# Editing a minibinder against a bacterial SAM-dependent methyltransferase

Target methyltransferase: MRWTQLDLKVVVGAGPYNNNPGWIHTQEEELSLPDRSMWEKRFTPESISAILAEHVWEHLTFREGVEAANICYDFLKPSGYIRCAVPDGFFRDETYQAVVQVGGPGPKDHPAASHKIVHTYETISNMFKEAGFTVKLLEYFDENGAFLCEDWNGEDGVIFRSKKFDPRNQGEQIVFPSLIVDAIKPL

Starting binder: MLSEKDQKYVDKEMKKLKKFVKRYVKQMKKQGKSNEKIKRYMLIVGDEAGMVLDYEEYEKFVDSLL

This is the structural model for those sequences.
């Protein structure tokens, strides 16, 4: 079935969450990022206004991530965007890095066992730029461990696991960060 | 609000997560890890699992194992 709404906004890999009322929330089995045929069956090229992916791209290698971004690019309108959040490889917390590492910490049934990359602001930017996007950094740690952010707008897509929206991050220190970017398709 | 199908899926996946957490907490205790480190580890695990709807309830569950 093809989605034909004029202002299409899509959440990929939403799981049970509905953080963005009015967006189409989808699961991997119905709309998989690296499977172009699933996108072709549901969408017209250049028809999507926005795509949101909260903790999905870390399950792809760099090359798979570029291919997924290429697919999204083809289905986004000019000036459309991907709002993407992943674990942040520059966050200086030993326990956090141990959980989110490639392959997880060992057990096959560990939630992070399928992680294939730990992105930094540099690697995720290069991935999206390779697919033709310009990249805006919303929340990230730099190579010195400093946290940087923009005053970004949740009306354009809520990332719950963020400094902006996660109640757990509102204290003296950020304890559950994500690396968050907007990848923007040129006009 | 979740459909009956989606709620059944979440309940099933939460059972798997809780079983993993119970097992791994025991292993971390055997390794001599502190309760503080175990708790932080399992809260991050909950984030990565991607199906925790009530983080306060999940945190209480983790605390009950420590």
């Amino acid at each position: 079935m093809r989605w034909t709404q004029l202002d299409l906004k899509v959440v990929v890999g939403a799981g049970p969450y509905n953080n963005n009322p009015g967006w189409i929330h989808t699961q991997e089995e119905e709309l998989s990022l690296p499977d172009r045929s699933m996108w072709e069956k549901r969408f017209t090229p250049e028809s999507i206004s926005a795509i949101l992916a909260e903790h999905v791209w870390e399950h792809l290698t760099f090359r798979e991530g570029v291919e997924a971004a290429n697919i999204c690019y083809d289905f986004l309108k000019p000036s459309g965007y991907i709002r993407c959040a992943v674990p942040d490889g520059f966050f200086r917390d030993e326990t956090y890095q141990a959980v989110v590492q490639v392959g997880g910490p060992g057990p096959k049934d560990h939630p992070a066992a399928s992680h294939k990359i730990v992105h930094t602001y540099e690697t995720i930017s290069n991935m999206f730029k390779e697919a033709g996007f310009t990249v805006k950094l919303l929340e990230y740690f730099d190579e010195n461990g400093a946290f940087l952010c923009e005053d970004w707008n949740g009306e354009d897509g809520v990332i719950f696991r963020s400094k902006k929206f996660d109640p757990r991050n509102q204290g003296e220190q950020i304890v559950f960060p994500s690396l968050i970017v907007d990848a923007i398709k040129p006009l | 609000m979740l459909s009956e199908k989606d709620q059944k899926y979440v309940d099933k996946e939460m059972k798997k997560l809780k079983k993993f957490v119970k097992r791994y907490v025991k292993q971390m205790k055997k390794q001599g890890k502190s309760n503080e480190k175990i708790k932080r580890y399992m809260l991050i695990v909950g984030d990565e699992a991607g199906m925790v709807l009530d983080y306060e309830e999940y945190e209480k569950f983790v605390d009950s194992l420590l």

All structures and binding effects described here are computed predictions, not measurements.

## Helix 2 of the binder

Binder Lys37, in helix 2, only grazes target Glu94 and Thr95. How does K37M affect predicted affinity?

It has no discernible effect, so the starting design remains the running best. Methionine just brushes Thr95, and the lysine's charge probably contributes little at this margin.

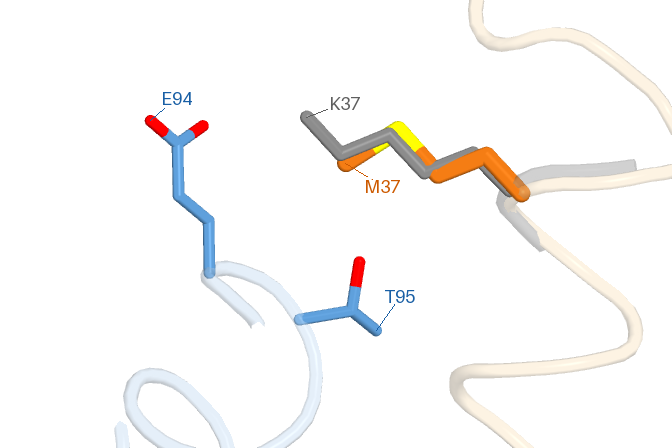
K37M beside target Glu94 and Thr95, with the old side chain gray, the new one orange and target residues blue. These views use one predicted model apiece and draw its polar contacts as dashes; the text follows the consensus of the predictions, so the two can differ.

Binder Ala49, also in helix 2, rests against target Pro111. Is the A49G mutant a predicted gain, loss or neutral change?

A loss. Glycine hardly reaches target His110 and Pro111, and although new hydrogen bonds form nearby, binder Phe20 loses its packing on that loop. The methyl group probably helps seat the helix, which glycine may also loosen.

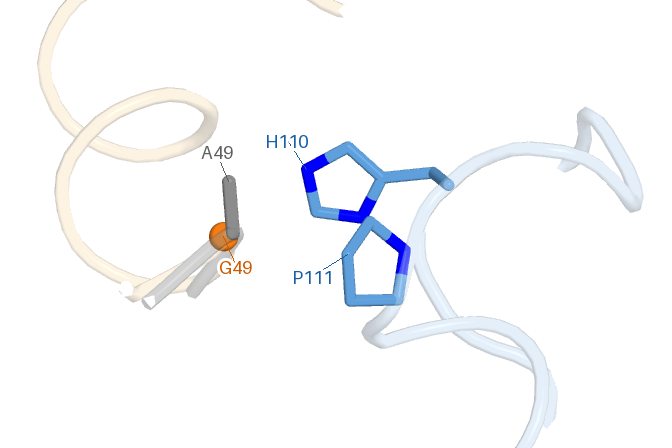
A49G with target His110 and Pro111.

Binder Glu48 lies against target Val100 and His115, hydrogen-bonds to the latter, and sits near the like charge of target Glu58. Does E48H sacrifice predicted binding strength?

No, strength is preserved, and the running best stays unchanged. Histidine packs against target Pro87 and Val100 but gives up His115, while binder Tyr41 loses its hydrogen bond to target His110. Relief of charge repulsion may be offset by the bulky ring's fit.

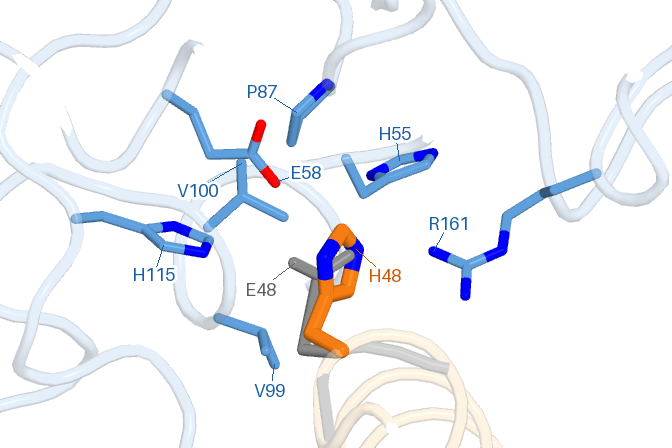
E48H among target residues including Glu58, Pro87, Val100 and His115.

## Helix 1, the N-terminus and the salt bridges

Binder Val10, in helix 1, leans on target Pro16. What does V10I do to computed affinity?

Nothing discernible, and the edit is not kept. Isoleucine meets the same proline, suggesting that either branched hydrophobic side chain serves.

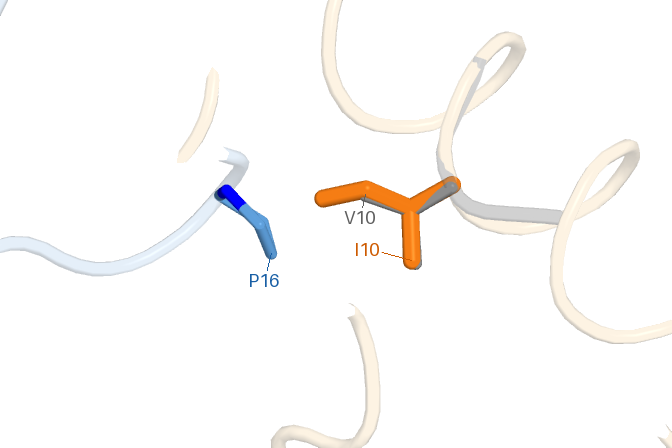
V10I next to target Pro16.

Binder Tyr24, farther along helix 1, packs against target Pro107. Is Y24E a gain, a loss or neutral for modelled binding?

A gain, and this mutant becomes the running best. Glutamate scarcely contacts Pro107, while binder Arg40 adds packing against target Val175. The aromatic ring appears dispensable, but the contacts do not clearly explain the improvement.

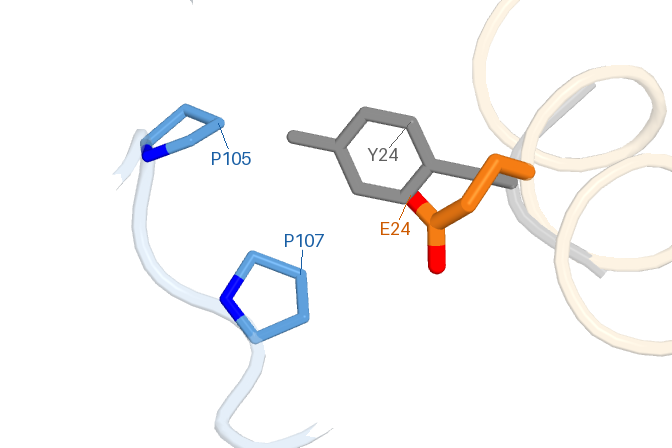
Y24E near target Pro105 and Pro107.

Binder Phe20, in helix 1, covers target Asp109, His110 and Pro111. Does F20S give up predicted strength?

Yes, strength falls. Serine only grazes Asp109, and the hydrogen bonds from binder Tyr41 to target His110 and from binder Glu48 to target His115 disappear. A small polar side chain probably leaves this loop poorly supported.

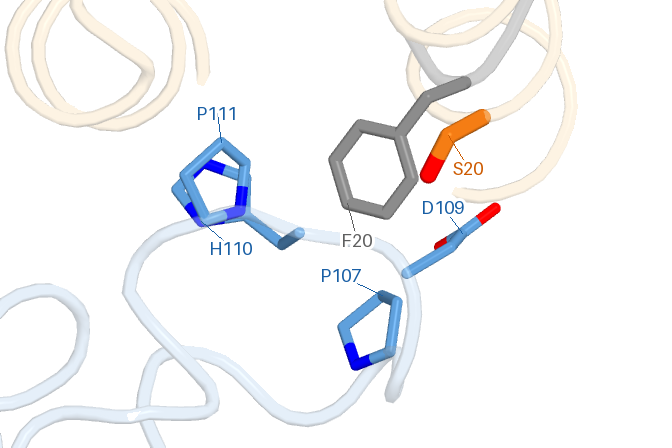
F20S facing target Pro107, Asp109, His110 and Pro111.

Binder Arg23, a helical turn away, forms a salt bridge with target Asp109. How is affinity expected to respond to R23E?

It decreases sharply. Glutamate finds no lasting contact with the target. The likely cause is that the edit both removes the bridge and brings a negative charge toward the aspartate.

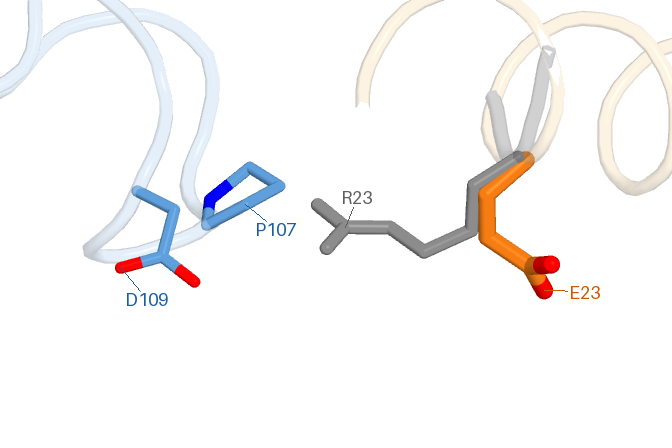
R23E with target Pro107 and Asp109.

The running best still has Phe20 against target Asp109, His110 and Pro111. Is F20L a predicted gain, loss or neutral change?

Neutral, so phenylalanine stays. Leucine retains Asp109 and His110, though not Pro111. A sizeable hydrophobic side chain seems sufficient here, even without an aromatic ring.

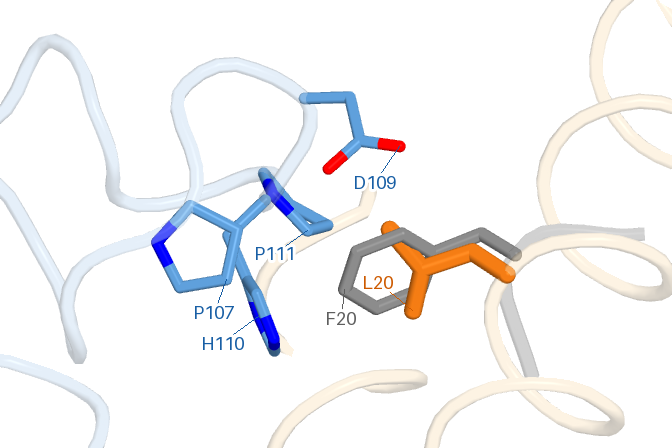
F20L against the target loop bearing Pro107, Asp109, His110 and Pro111.

Binder Arg40, in helix 2, makes a salt bridge with target Asp93, packs on Thr95 and Val175, and hydrogen-bonds to the Val175 backbone. Does R40N cost computed binding strength?

Yes, binding weakens. Asparagine merely brushes Thr95, and binder Met51 and Val52 lose their backbone hydrogen bonds to target Tyr17. The short, neutral amide probably cannot replace arginine's reach and charge.

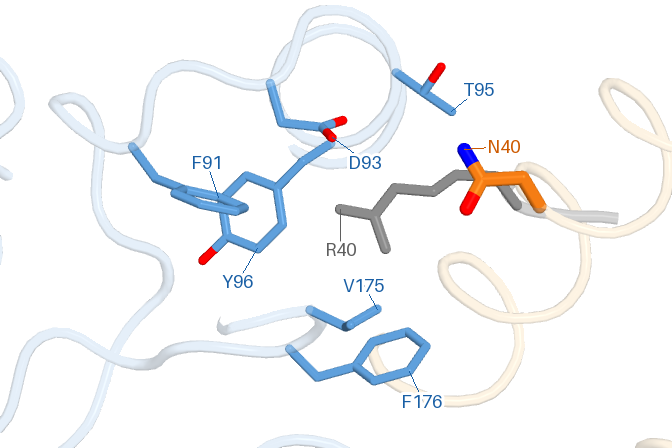
R40N among target residues including Asp93, Thr95 and Val175.

Binder Glu24, carried forward from Y24E, has only glancing contact with target Pro107. What is the predicted effect of E24R on affinity?

Affinity decreases. Arginine grazes target Pro105, and distant binder Tyr55 loses its packing on target Arg168. The preference for glutamate over both tyrosine and arginine could reflect charge within the binder, since Arg23 is adjacent, but the target contacts do not settle this.

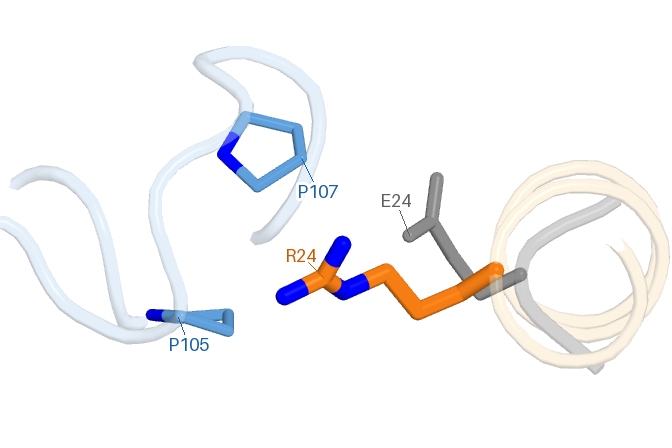
E24R beside target Pro105 and Pro107.

Binder Phe20 continues to lie across target Asp109, His110 and Pro111. Does F20A count as a gain, a loss or neutral for modelled binding?

A large loss. Alanine barely reaches Asp109, and binder Tyr41 again loses its hydrogen bond to target His110. Together with serine and leucine, this suggests that the position needs bulk as well as nonpolar character.

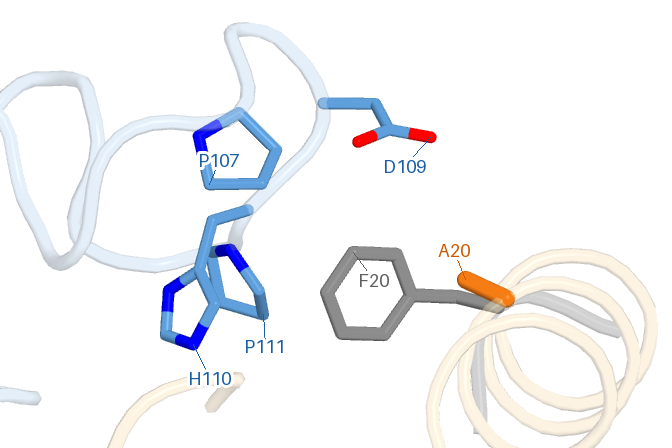
F20A opposite target Pro107, Asp109, His110 and Pro111.

Binder Met1, at the N-terminus, has no consistent target contact in the running best. Does M1K sacrifice predicted strength?

No, strength is preserved, and methionine is retained. Lysine finds no stable partner either, which probably explains why its charge matters little.

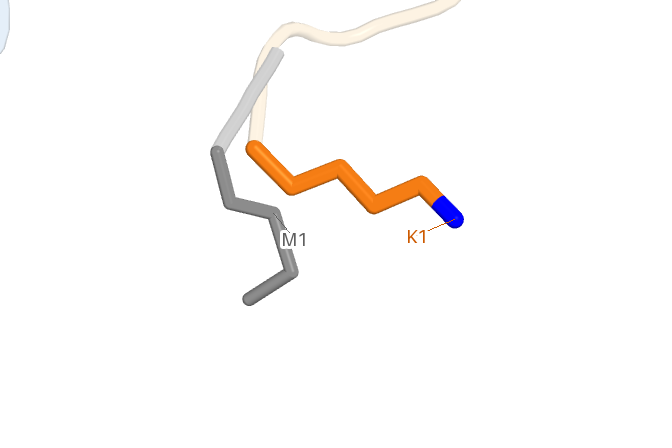
M1K, with no target residue close enough to be drawn.

Binder Phe20 presents a nonpolar ring to target Asp109, His110 and Pro111. How does F20Y, which adds a hydroxyl, affect computed affinity?

Affinity decreases. Tyrosine packs against target Pro107, Asp109 and His110 but leaves Pro111, and binder Tyr41 loses its bond to His110. Leucine also leaves Pro111, without a predicted penalty, so the likelier problem is accommodating the polar hydroxyl.

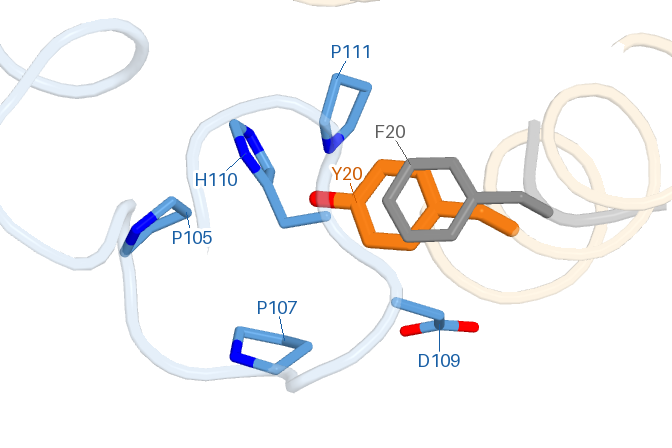
F20Y with target Pro105, Pro107, Asp109, His110 and Pro111.

## Helix 2 and the loop that follows

Binder Met51, in the loop after helix 2, rests on target Pro16 and makes a backbone hydrogen bond to target Tyr17. Is M51S a predicted gain, loss or neutral change?

A gain, and it joins Y24E in the running best. Serine only skims Pro16, and the backbone bonds from binder positions 51 and 52 to Tyr17 vanish. Binder Glu48 trades its hydrogen bond to target His115 for packing. These changes do not explain the gain, though a small polar residue may suit the loop better.

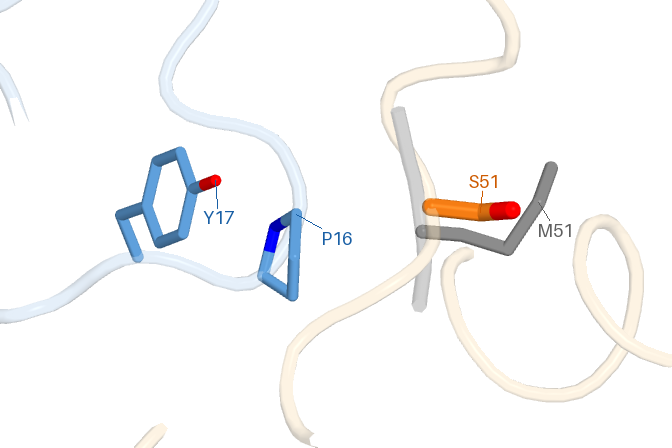
M51S beside target Pro16 and Tyr17.

Binder Glu48 now packs against target Val100 and His115, still close to target Glu58. Does E48Q sacrifice modelled binding strength?

No, strength improves, and the edit is added to the running best. Glutamine keeps Val100 but leaves His115, and binder Ile44 loses contact with target Phe176. Removing repulsion from Glu58 is the likely benefit. Histidine, tried in an earlier background, also removes the negative charge without a predicted gain, so keeping glutamate's shape may matter too.

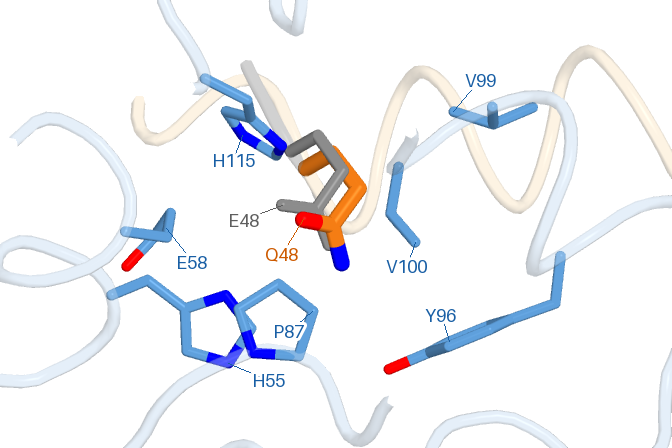
E48Q among target residues including Glu58, Val100 and His115.

Binder Val45, in helix 2, sits against target Pro111. What does V45L do to predicted affinity?

Affinity decreases. Leucine touches target His110 as well as Pro111, but binder Tyr41 loses its packing on target Pro105, and binder Met1 loses a backbone hydrogen bond to target Asn18. Despite some added packing elsewhere, the longer side chain may shift the helix unfavorably.

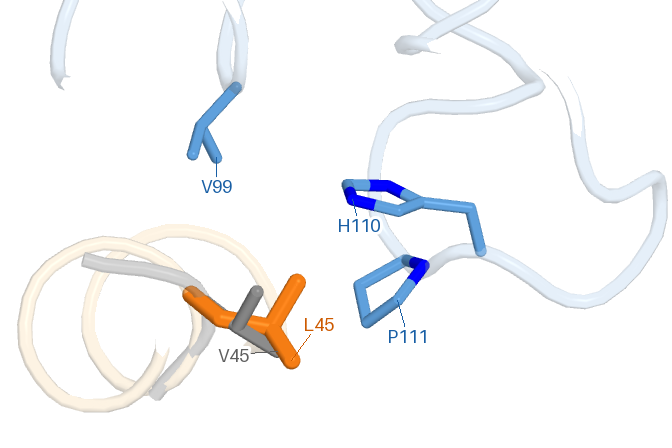
V45L with target Val99, His110 and Pro111.

## The whole interface

The best design overall is Y24E/E48Q/M51S. It is predicted to bind far better than the start, with a confidently modelled interface.

Final binder: MLSEKDQKYVDKEMKKLKKFVKREVKQMKKQGKSNEKIKRYMLIVGDQAGSVLDYEEYEKFVDSLL

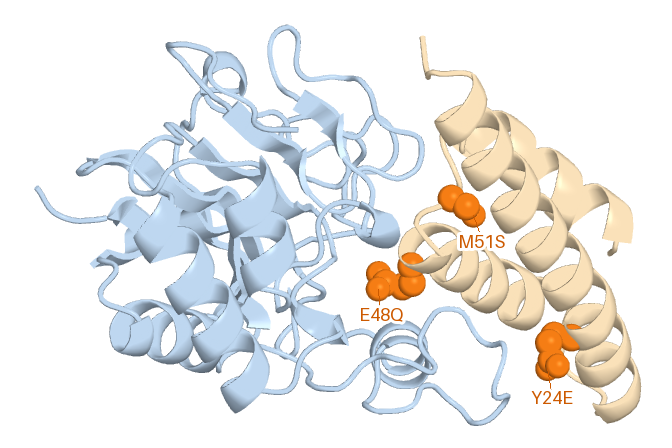
The final complex, with the target pale blue, the binder pale orange and the side chains that differ from the start as orange spheres.

The predictions favor arginines at binder positions 23 and 40, paired with target Asp109 and Asp93. Against the target's Asp109–Pro111 loop, they favor a large nonpolar residue at binder position 20, phenylalanine or leucine, with compact Val45 and Ala49 alongside. Binder Tyr41, Leu43, Ile44 and Asp47 also contact the target, the aspartate through a salt bridge to target Arg168, but their importance is untested.

Binder position 48 does best with neutral glutamine near target Glu58. Glutamate at 24 and serine at 51 are preferred for less certain reasons, while positions 1, 10 and 37 tolerate the substitutions tried.

In the binder, the predictions argue most strongly against alanine at 20 and glutamate at 23. They also disfavor serine or tyrosine at 20, arginine at 24, asparagine at 40, leucine at 45 and glycine at 49.